# Editing a minibinder against an archaeal/vacuolar-type H+-ATPase subunit E

The target, archaeal/vacuolar-type H+-ATPase subunit E from Oscillospiraceae: MNEKTKESKFLDAINKYAEQQKAQITQEIEDYKNTKIEQATEQGLQDAYDLIREDISRRKAVIVNDLAKKELALRNELFIERQTLADKVFDEAKQKLVAFTKTDDYNRFLGRSLAEIKVKCGTARCDIAIAPSDEDKRGLIADVFPDAQITADPHILIGGVKANCPELGILMDDTLDSRLEEQRVWFIETCSMKVV

The starting binder: SDEDEEKIKIVERLEEEGDELEEEAEEAKKALKKKLKKFKKSDGDDEGDDFEIILTEIFLEPLDEFFKKLKEVKKEIIERLM

Backbone model:
Amino acid sequence: MNEKTKESKFLDAINKYAEQQKAQITQEIEDYKNTKIEQATEQGLQDAYDLIREDISRRKAVIVNDLAKKELALRNELFIERQTLADKVFDEAKQKLVAFTKTDDYNRFLGRSLAEIKVKCGTARCDIAIAPSDEDKRGLIADVFPDAQITADPHILIGGVKANCPELGILMDDTLDSRLEEQRVWFIETCSMKVV
Amino acid sequence: SDEDEEKIKIVERLEEEGDELEEEAEEAKKALKKKLKKFKKSDGDDEGDDFEIILTEIFLEPLDEFFKKLKEVKKEIIERLM
Repeated sequence: MNEKTKESKFLDAINKYAEQQKAQITQEIEDYKNTKIEQATEQGLQDAYDLIREDISRRKAVIVNDLAKKELALRNELFIERQTLADKVFDEAKQKLVAFTKTDDYNRFLGRSLAEIKVKCGTARCDIAIAPSDEDKRGLIADVFPDAQITADPHILIGGVKANCPELGILMDDTLDSRLEEQRVWFIETCSMKVV
Repeated sequence: SDEDEEKIKIVERLEEEGDELEEEAEEAKKALKKKLKKFKKSDGDDEGDDFEIILTEIFLEPLDEFFKKLKEVKKEIIERLM
């Protein structure tokens, strides 16, 4: 066997082994690279979906919060309008009561009011306050309380009378002003004007 | 859409409260009519409070108008939301 031929076959075997080892290492590097690319791609898609979900959730929360603020503003507007309309009802009632004070039925109302006061005061002296607009009613009051001091009270805006009996420590407010305010309380309770 | 769903919830709450308001309005009207009917049964007797009768008559028409306008305001508010 030629030594040159035997040496050449040995060198060829070493080179072939080295080339196979390089090819295997190259393949392992490619497999590792491809695996890392696949993992990074999958993680990137998951991160993108998570960011999109978070963004949608934040946008939904903003919408919900904005609509909640709008609902509160609308409810407050409704509450203010209820108060405005209620004030109109009592303004109309006040004007009708002022008109009532100019009728003969008002004199009957005063007579009944004064009679009730007299029952409570008995023989004790009563002082009577009237609205400034009721100066022509002094005679009617004096017929029931001849010894009463009758004064015009500017805080009585509509009509009716207040009576003060200092001997008994009694103050009786039978003004139309106070009766109208009592109806405001009733109106609120009946019409649920309480805070919602 | 999520915005539309939340608007529908708000409208449903407002309409439910409006239905409660209508029931309360009818209760208030019944209470007023009861006062008037009770007083007519006392015919020929002045034991009733004349002032209460006058206030009942004074409030009937304005009360109807109050609830009617309040329903209109509620409807306008709902329309602006939609």

Every structure and effect described here comes from computational prediction, not from measurement.

## 1. E3R and L32V

Does the E3R, L32V mutant enhance binding over the parent, meaning the best design so far? No, predicted binding is essentially unaltered.

Both edits lie in the binder's first helix. E3 rests against target I63; arginine keeps that contact, reaches target L67 and forms a salt bridge with target D66. It also approaches the positive target K70, which may cancel the benefit. The smaller V32 still touches target W186. The starting design remains the parent.

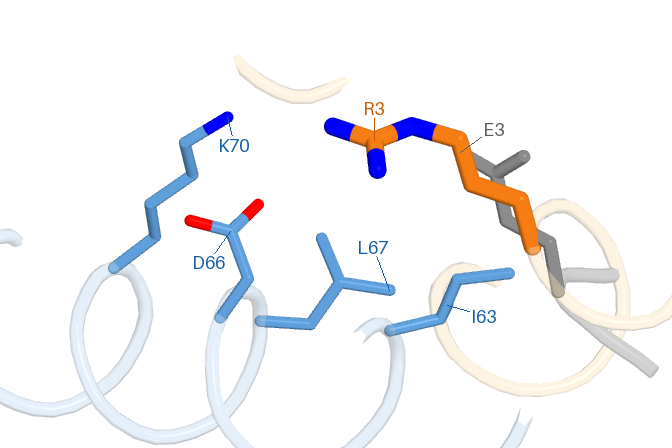
E3R beside target I63, D66, L67 and K70, with the old side chain gray, the new one orange and target residues blue. In every panel, a dashed line is a polar contact in that particular model; the discussion ignores those that don't recur across predictions.

## 2. E3L and I58L

Do E3L and I58L cost us anything in binding? Yes, binding is predicted to weaken.

In the parent, E3 meets target I63, while I58, in the second helix, nestles against target A93, K96 and L97. Leucine matches isoleucine in size but branches farther from the backbone, so it may fit differently. The mutant cannot be placed reliably on the target, leaving the cause uncertain. Neither edit is kept.

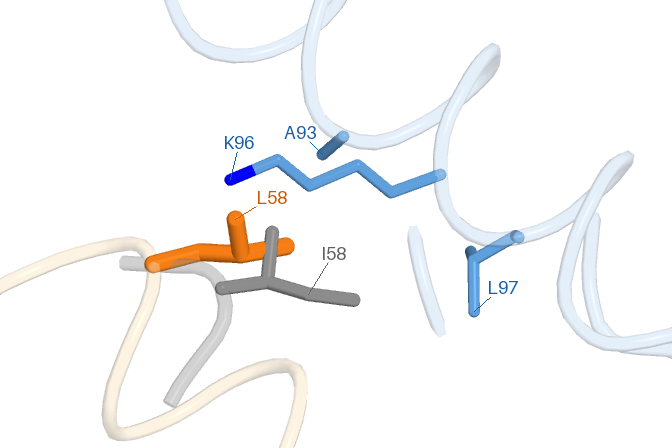
I58L with target A93, K96 and L97.

## 3. E3M and F51I

Could you say whether E3M with F51I is a favourable change? It is predicted to be neutral.

M3 preserves the contact with target I63. F51, early in the second helix, lies against target L97, F109, L176 and R179. Isoleucine keeps F109 and L176, gives up the other two and picks up target F100. This largely hydrophobic patch seems to accept a nonpolar side chain without a ring. The parent stands.

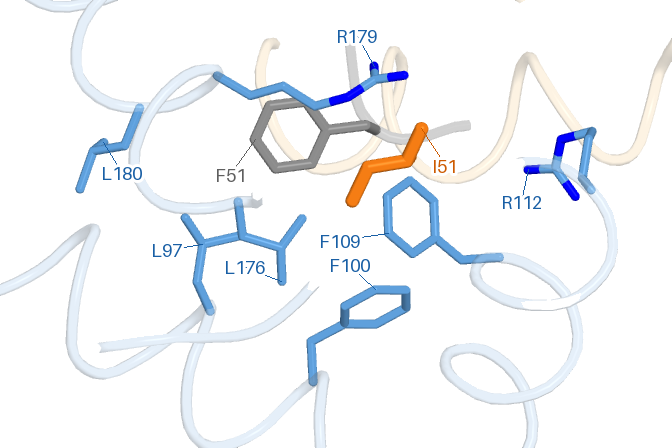
F51I among target residues including L97, F100, F109, L176 and R179.

## 4. I10G and F66L

In which direction do I10G and F66L shift affinity? Downward; predicted affinity drops.

The parent's I10 covers target L67 and E71, and its F66 spans target R82, L85, A86 and F187. Glycine removes a side chain and tends to loosen a helix, while leucine offers less surface than phenylalanine. Either could matter, but no dependable model of the complex emerges to show which. Both are discarded.

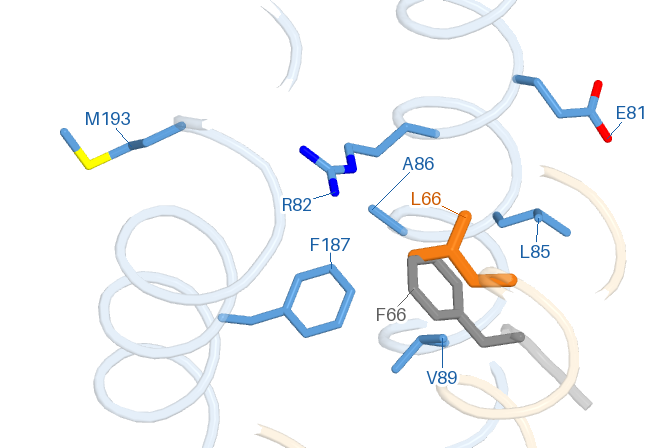
F66L with target residues including R82, L85, A86 and F187.

## 5. K7N and R13K

Is the K7N, R13K mutant worth pursuing? No, it is predicted to bind worse.

In the parent's first helix, K7 lies on target L67, and R13 forms a salt bridge with target E71 near the positive target R75. Lysine retains the charge at 13, whereas asparagine at 7 lacks the long hydrocarbon stem that can cover a leucine. The mutant's position on the target is uncertain, so this explanation is tentative. The parent is retained.

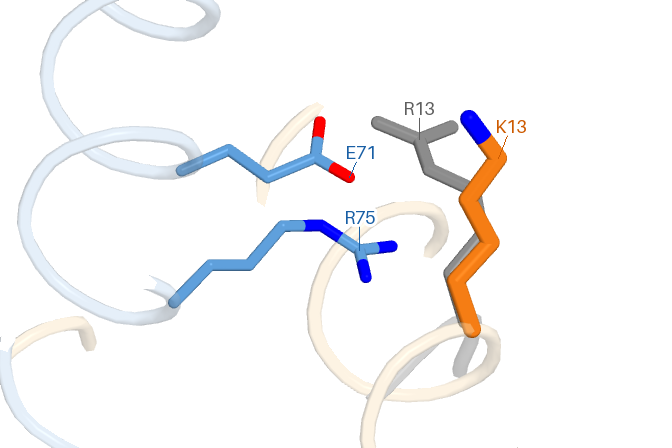
R13K near target E71 and R75.

## 6. E3V and I58L

Will the target be bound less tightly after E3V and I58L? Yes, less tightly, according to the prediction.

The parent's contacts at stake are again E3 with target I63, and I58 with target A93, K96 and L97, and again no trustworthy arrangement results. Both weakened mutants share I58L, while position 3 has accepted arginine and methionine. That casts suspicion on I58L, although it is never tested alone. The edits are dropped.

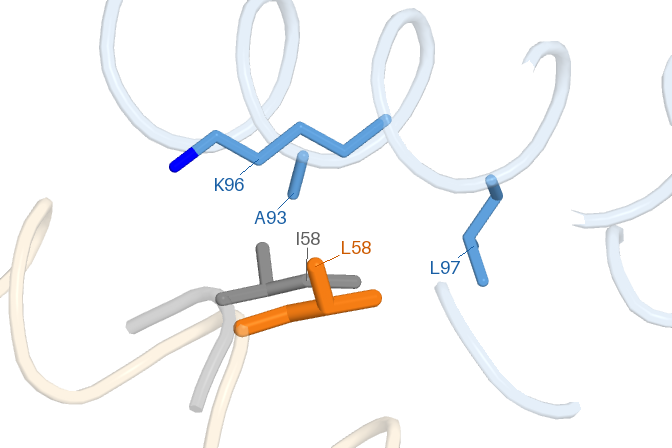
I58L against target A93, K96 and L97.

## 7. K35R and L70P

Does the K35R, L70P mutant enhance binding? No, it reduces predicted binding.

The binder's K35 only grazes target Q183, but its L70 sits within the second helix against target R82 and L85. Proline cannot donate a backbone hydrogen bond and often kinks a helix, making it the likelier cause. The modelled complex is too uncertain to confirm this, and neither edit goes forward.

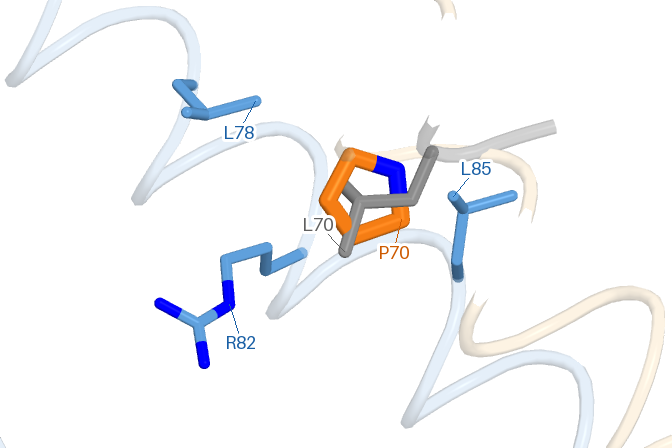
L70P, with the mutant laid onto the parent's pose, beside target L78, R82 and L85.

## 8. R13K and L70Y

Do R13K and L70Y cost us anything? No cost; predicted binding holds.

K13 preserves the salt bridge to target E71, which points toward K7N as the trouble in mutant 5. Y70 trades target R82 and L85 for L78, while the binder's F66 and F67 lose target A86 and C191, respectively. Position 70 appears to have room for a larger residue that is compatible with a helix. With no gain, the parent stays.

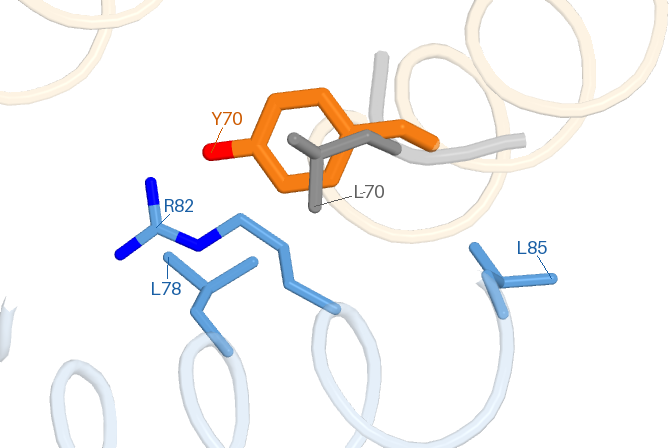
L70Y with target L78, R82 and L85.

## 9. E6Q

Is E6Q a favourable change? The prediction is neither favourable nor harmful.

In the first helix, glutamine rests on target V64 and L67 just as glutamate does. The two side chains have nearly the same shape, so this contact probably depends little on charge. The edit is not adopted.

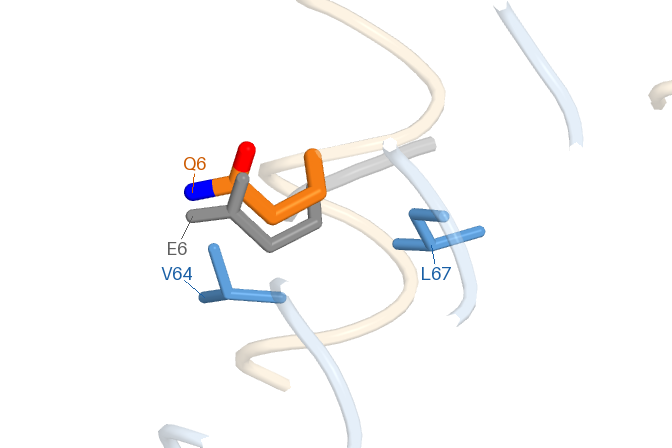
E6Q against target V64 and L67.

## 10. L14F and D46G

Which way do L14F and D46G move affinity? Upward; predicted affinity rises.

F14, like the leucine it replaces, lies against target R75, and an aromatic ring can pair well with arginine. In the binder's loop, D46 makes a backbone hydrogen bond to target R112, whereas G46 has no lasting contact, though it may let the loop relax. Elsewhere, binder F59 gains target L180, and binder F51 exchanges target L97 for F100. Neither edit can take sole credit, and both enter the new parent.

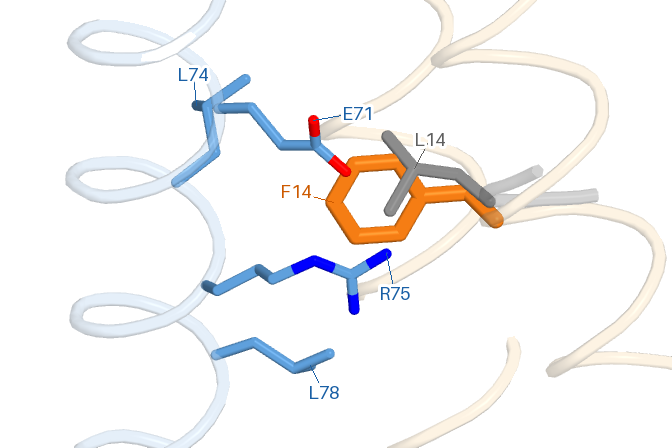
L14F with target E71, L74, R75 and L78.

## 11. L63V

Is the L63V mutant worth pursuing? Yes, it is predicted to bind better.

Midway along the second helix, both leucine and valine touch target F187. The shorter side chain may let the helix settle more comfortably, and the binder's D50 no longer sits near the like-charged target D105. The gain belongs to this single edit, although the contacts do not clearly explain it. V63 joins the parent.

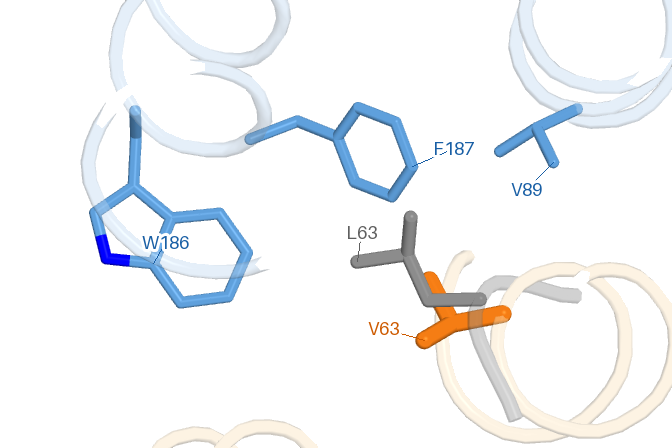
L63V near target V89, W186 and F187.

## 12. E6L and F51Y

Will the target be bound less tightly after E6L and F51Y? Yes, the prediction is for much weaker binding.

L6 keeps the contacts with target V64 and L67. The parent's F51 touches target F100, F109, L176 and R179, but tyrosine retains only F109, and the binder shifts on the target. A polar hydroxyl may be hard to accommodate in this hydrophobic patch, though E6L cannot be cleared. Both edits are rejected.

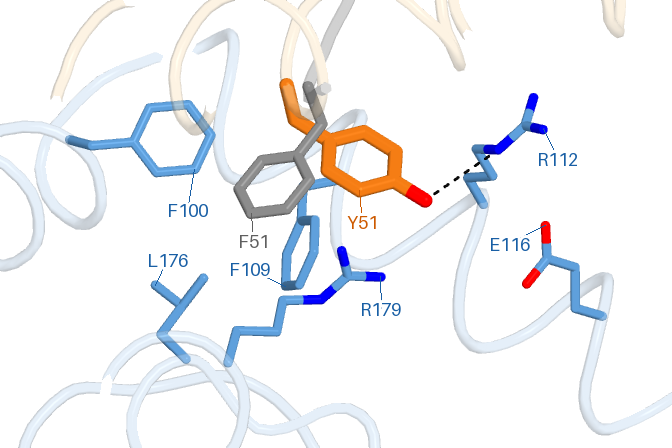
F51Y among target residues including F100, F109, L176 and R179.

## 13. R13K and E24Q

Does the R13K, E24Q mutant enhance binding? No, predicted binding is about the same.

K13 again bridges to target E71. Farther along the first helix, E24 brushes target C191, S192 and K194, and glutamine just as lightly brushes C191, K194 and V195. Such marginal contacts probably contribute little either way. The parent is unchanged.

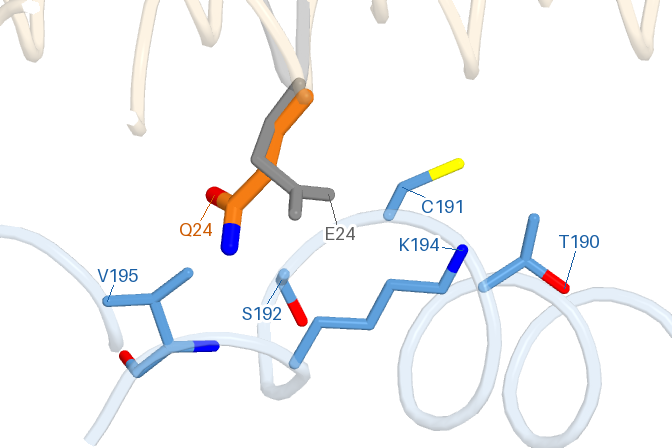
E24Q near target C191, S192, K194 and V195.

## 14. F51L and P62V

Do F51L and P62V cost us anything? No, binding is expected to hold level.

L51 maintains the contacts with target F100, F109, L176 and R179, supporting the idea that this site suits nonpolar side chains. Replacing the second helix's P62 with valine keeps target V89 and adds F90, while binder F59 loses target A93. The gains and losses may balance, and the pair is not kept.

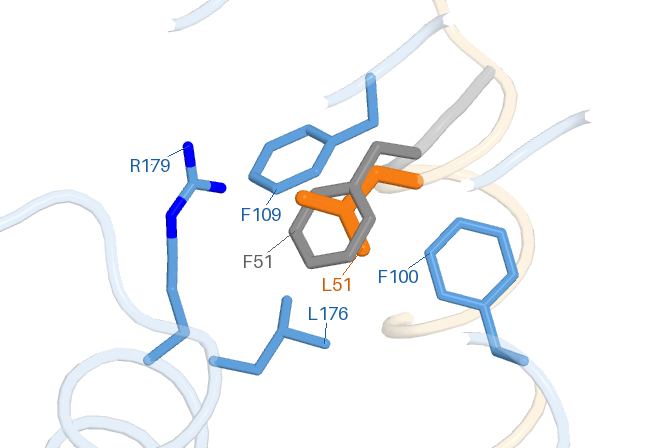
F51L with target F100, F109, L176 and R179.

## 15. D2E and K35H

Could you say whether D2E with K35H is favourable? No, it is predicted to be strongly unfavourable.

E2 touches target K60, as D2 does. Where K35 only skims target Q183 and W186, histidine hydrogen-bonds to the first and leans on the second. However, binder E52 loses its salt bridge to target R179, and binder F67 loses target C191. These losses may contribute, but the contacts do not readily explain so large a drop. The parent remains.

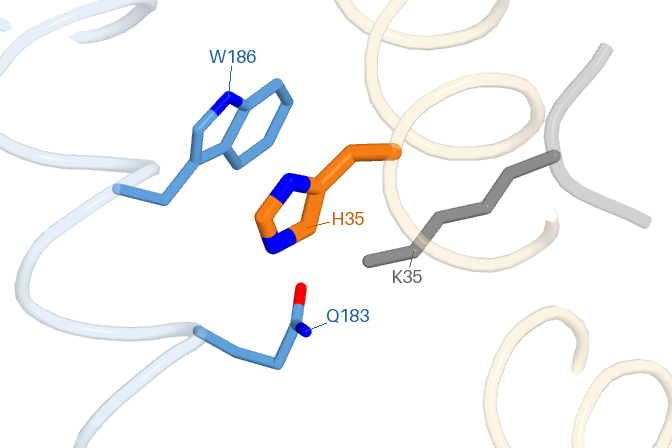
K35H, with the old binder laid onto the new pose, beside target Q183 and W186.

## 16. I54F and P62V

In which direction do I54F and P62V shift affinity? Upward; affinity is predicted to rise.

F54 touches target F100, as isoleucine does, but now offers ring against ring. V62 again adds target F90 to V89 and may make the helix more regular than proline allows. Binder F14 gains target L78, while binder I58 loses target L97. P62V brings no net gain alongside F51L, so I54F may be the helpful edit here, but neither is tested alone. Both are kept.

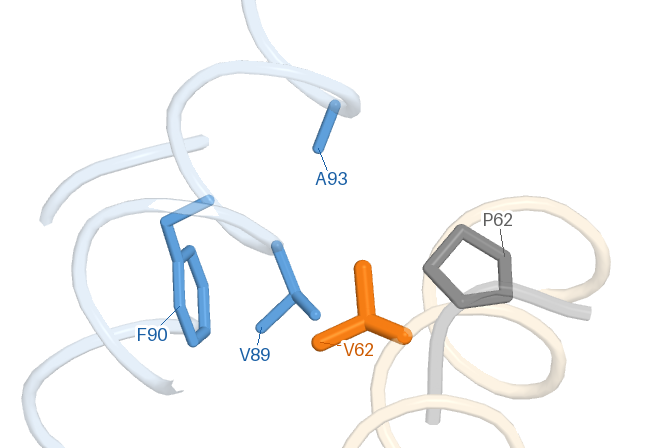
P62V, with the old binder laid onto the new pose, near target V89, F90 and A93.

## What this target wants

Mutant 16 is the best design, carrying L14F, D46G, I54F, P62V and L63V. It is predicted to bind far better than the start, with a confidently modelled interface.

The final binder: SDEDEEKIKIVERFEEEGDELEEEAEEAKKALKKKLKKFKKSDGDGEGDDFEIFLTEIFLEVVDEFFKKLKEVKKEIIERLM

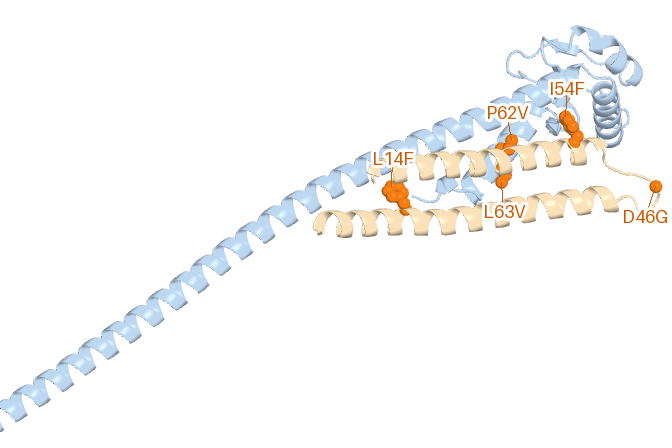
The final complex, with the target pale blue, the binder pale orange and the side chains that differ from the start as orange spheres.

The predictions favor a hydrophobic face along the binder's second helix. Position 51 suits phenylalanine, leucine or isoleucine against target F100, F109 and L176. The best design sets F54 against target F100, I58 against target A93 and K96, and F59 against target L180 and Q183. Compact valines at 62 and 63 meet target V89, F90 and F187, and the broad F66 covers target L85, A86, F187 and M193.

On the first helix, they favor keeping K7 and I10 over target L67, and F14 against target R75 and L78. Position 13 takes either arginine or lysine opposite target E71. Binder E17, E52, E61 and R80 supply further salt bridges, to target R75, R179, K96 and E77 respectively. Positions 3, 6, 24 and 32 accept some substitutions with no predicted gain.

The predictions argue against F51Y, I58L, L70P, K7N, and the pairs I10G with F66L and D2E with K35H, although all were tested only in pairs. Overall, they favor well-fitted nonpolar side chains on intact helices, and an added hydrogen bond or salt bridge is no guarantee of tighter predicted binding.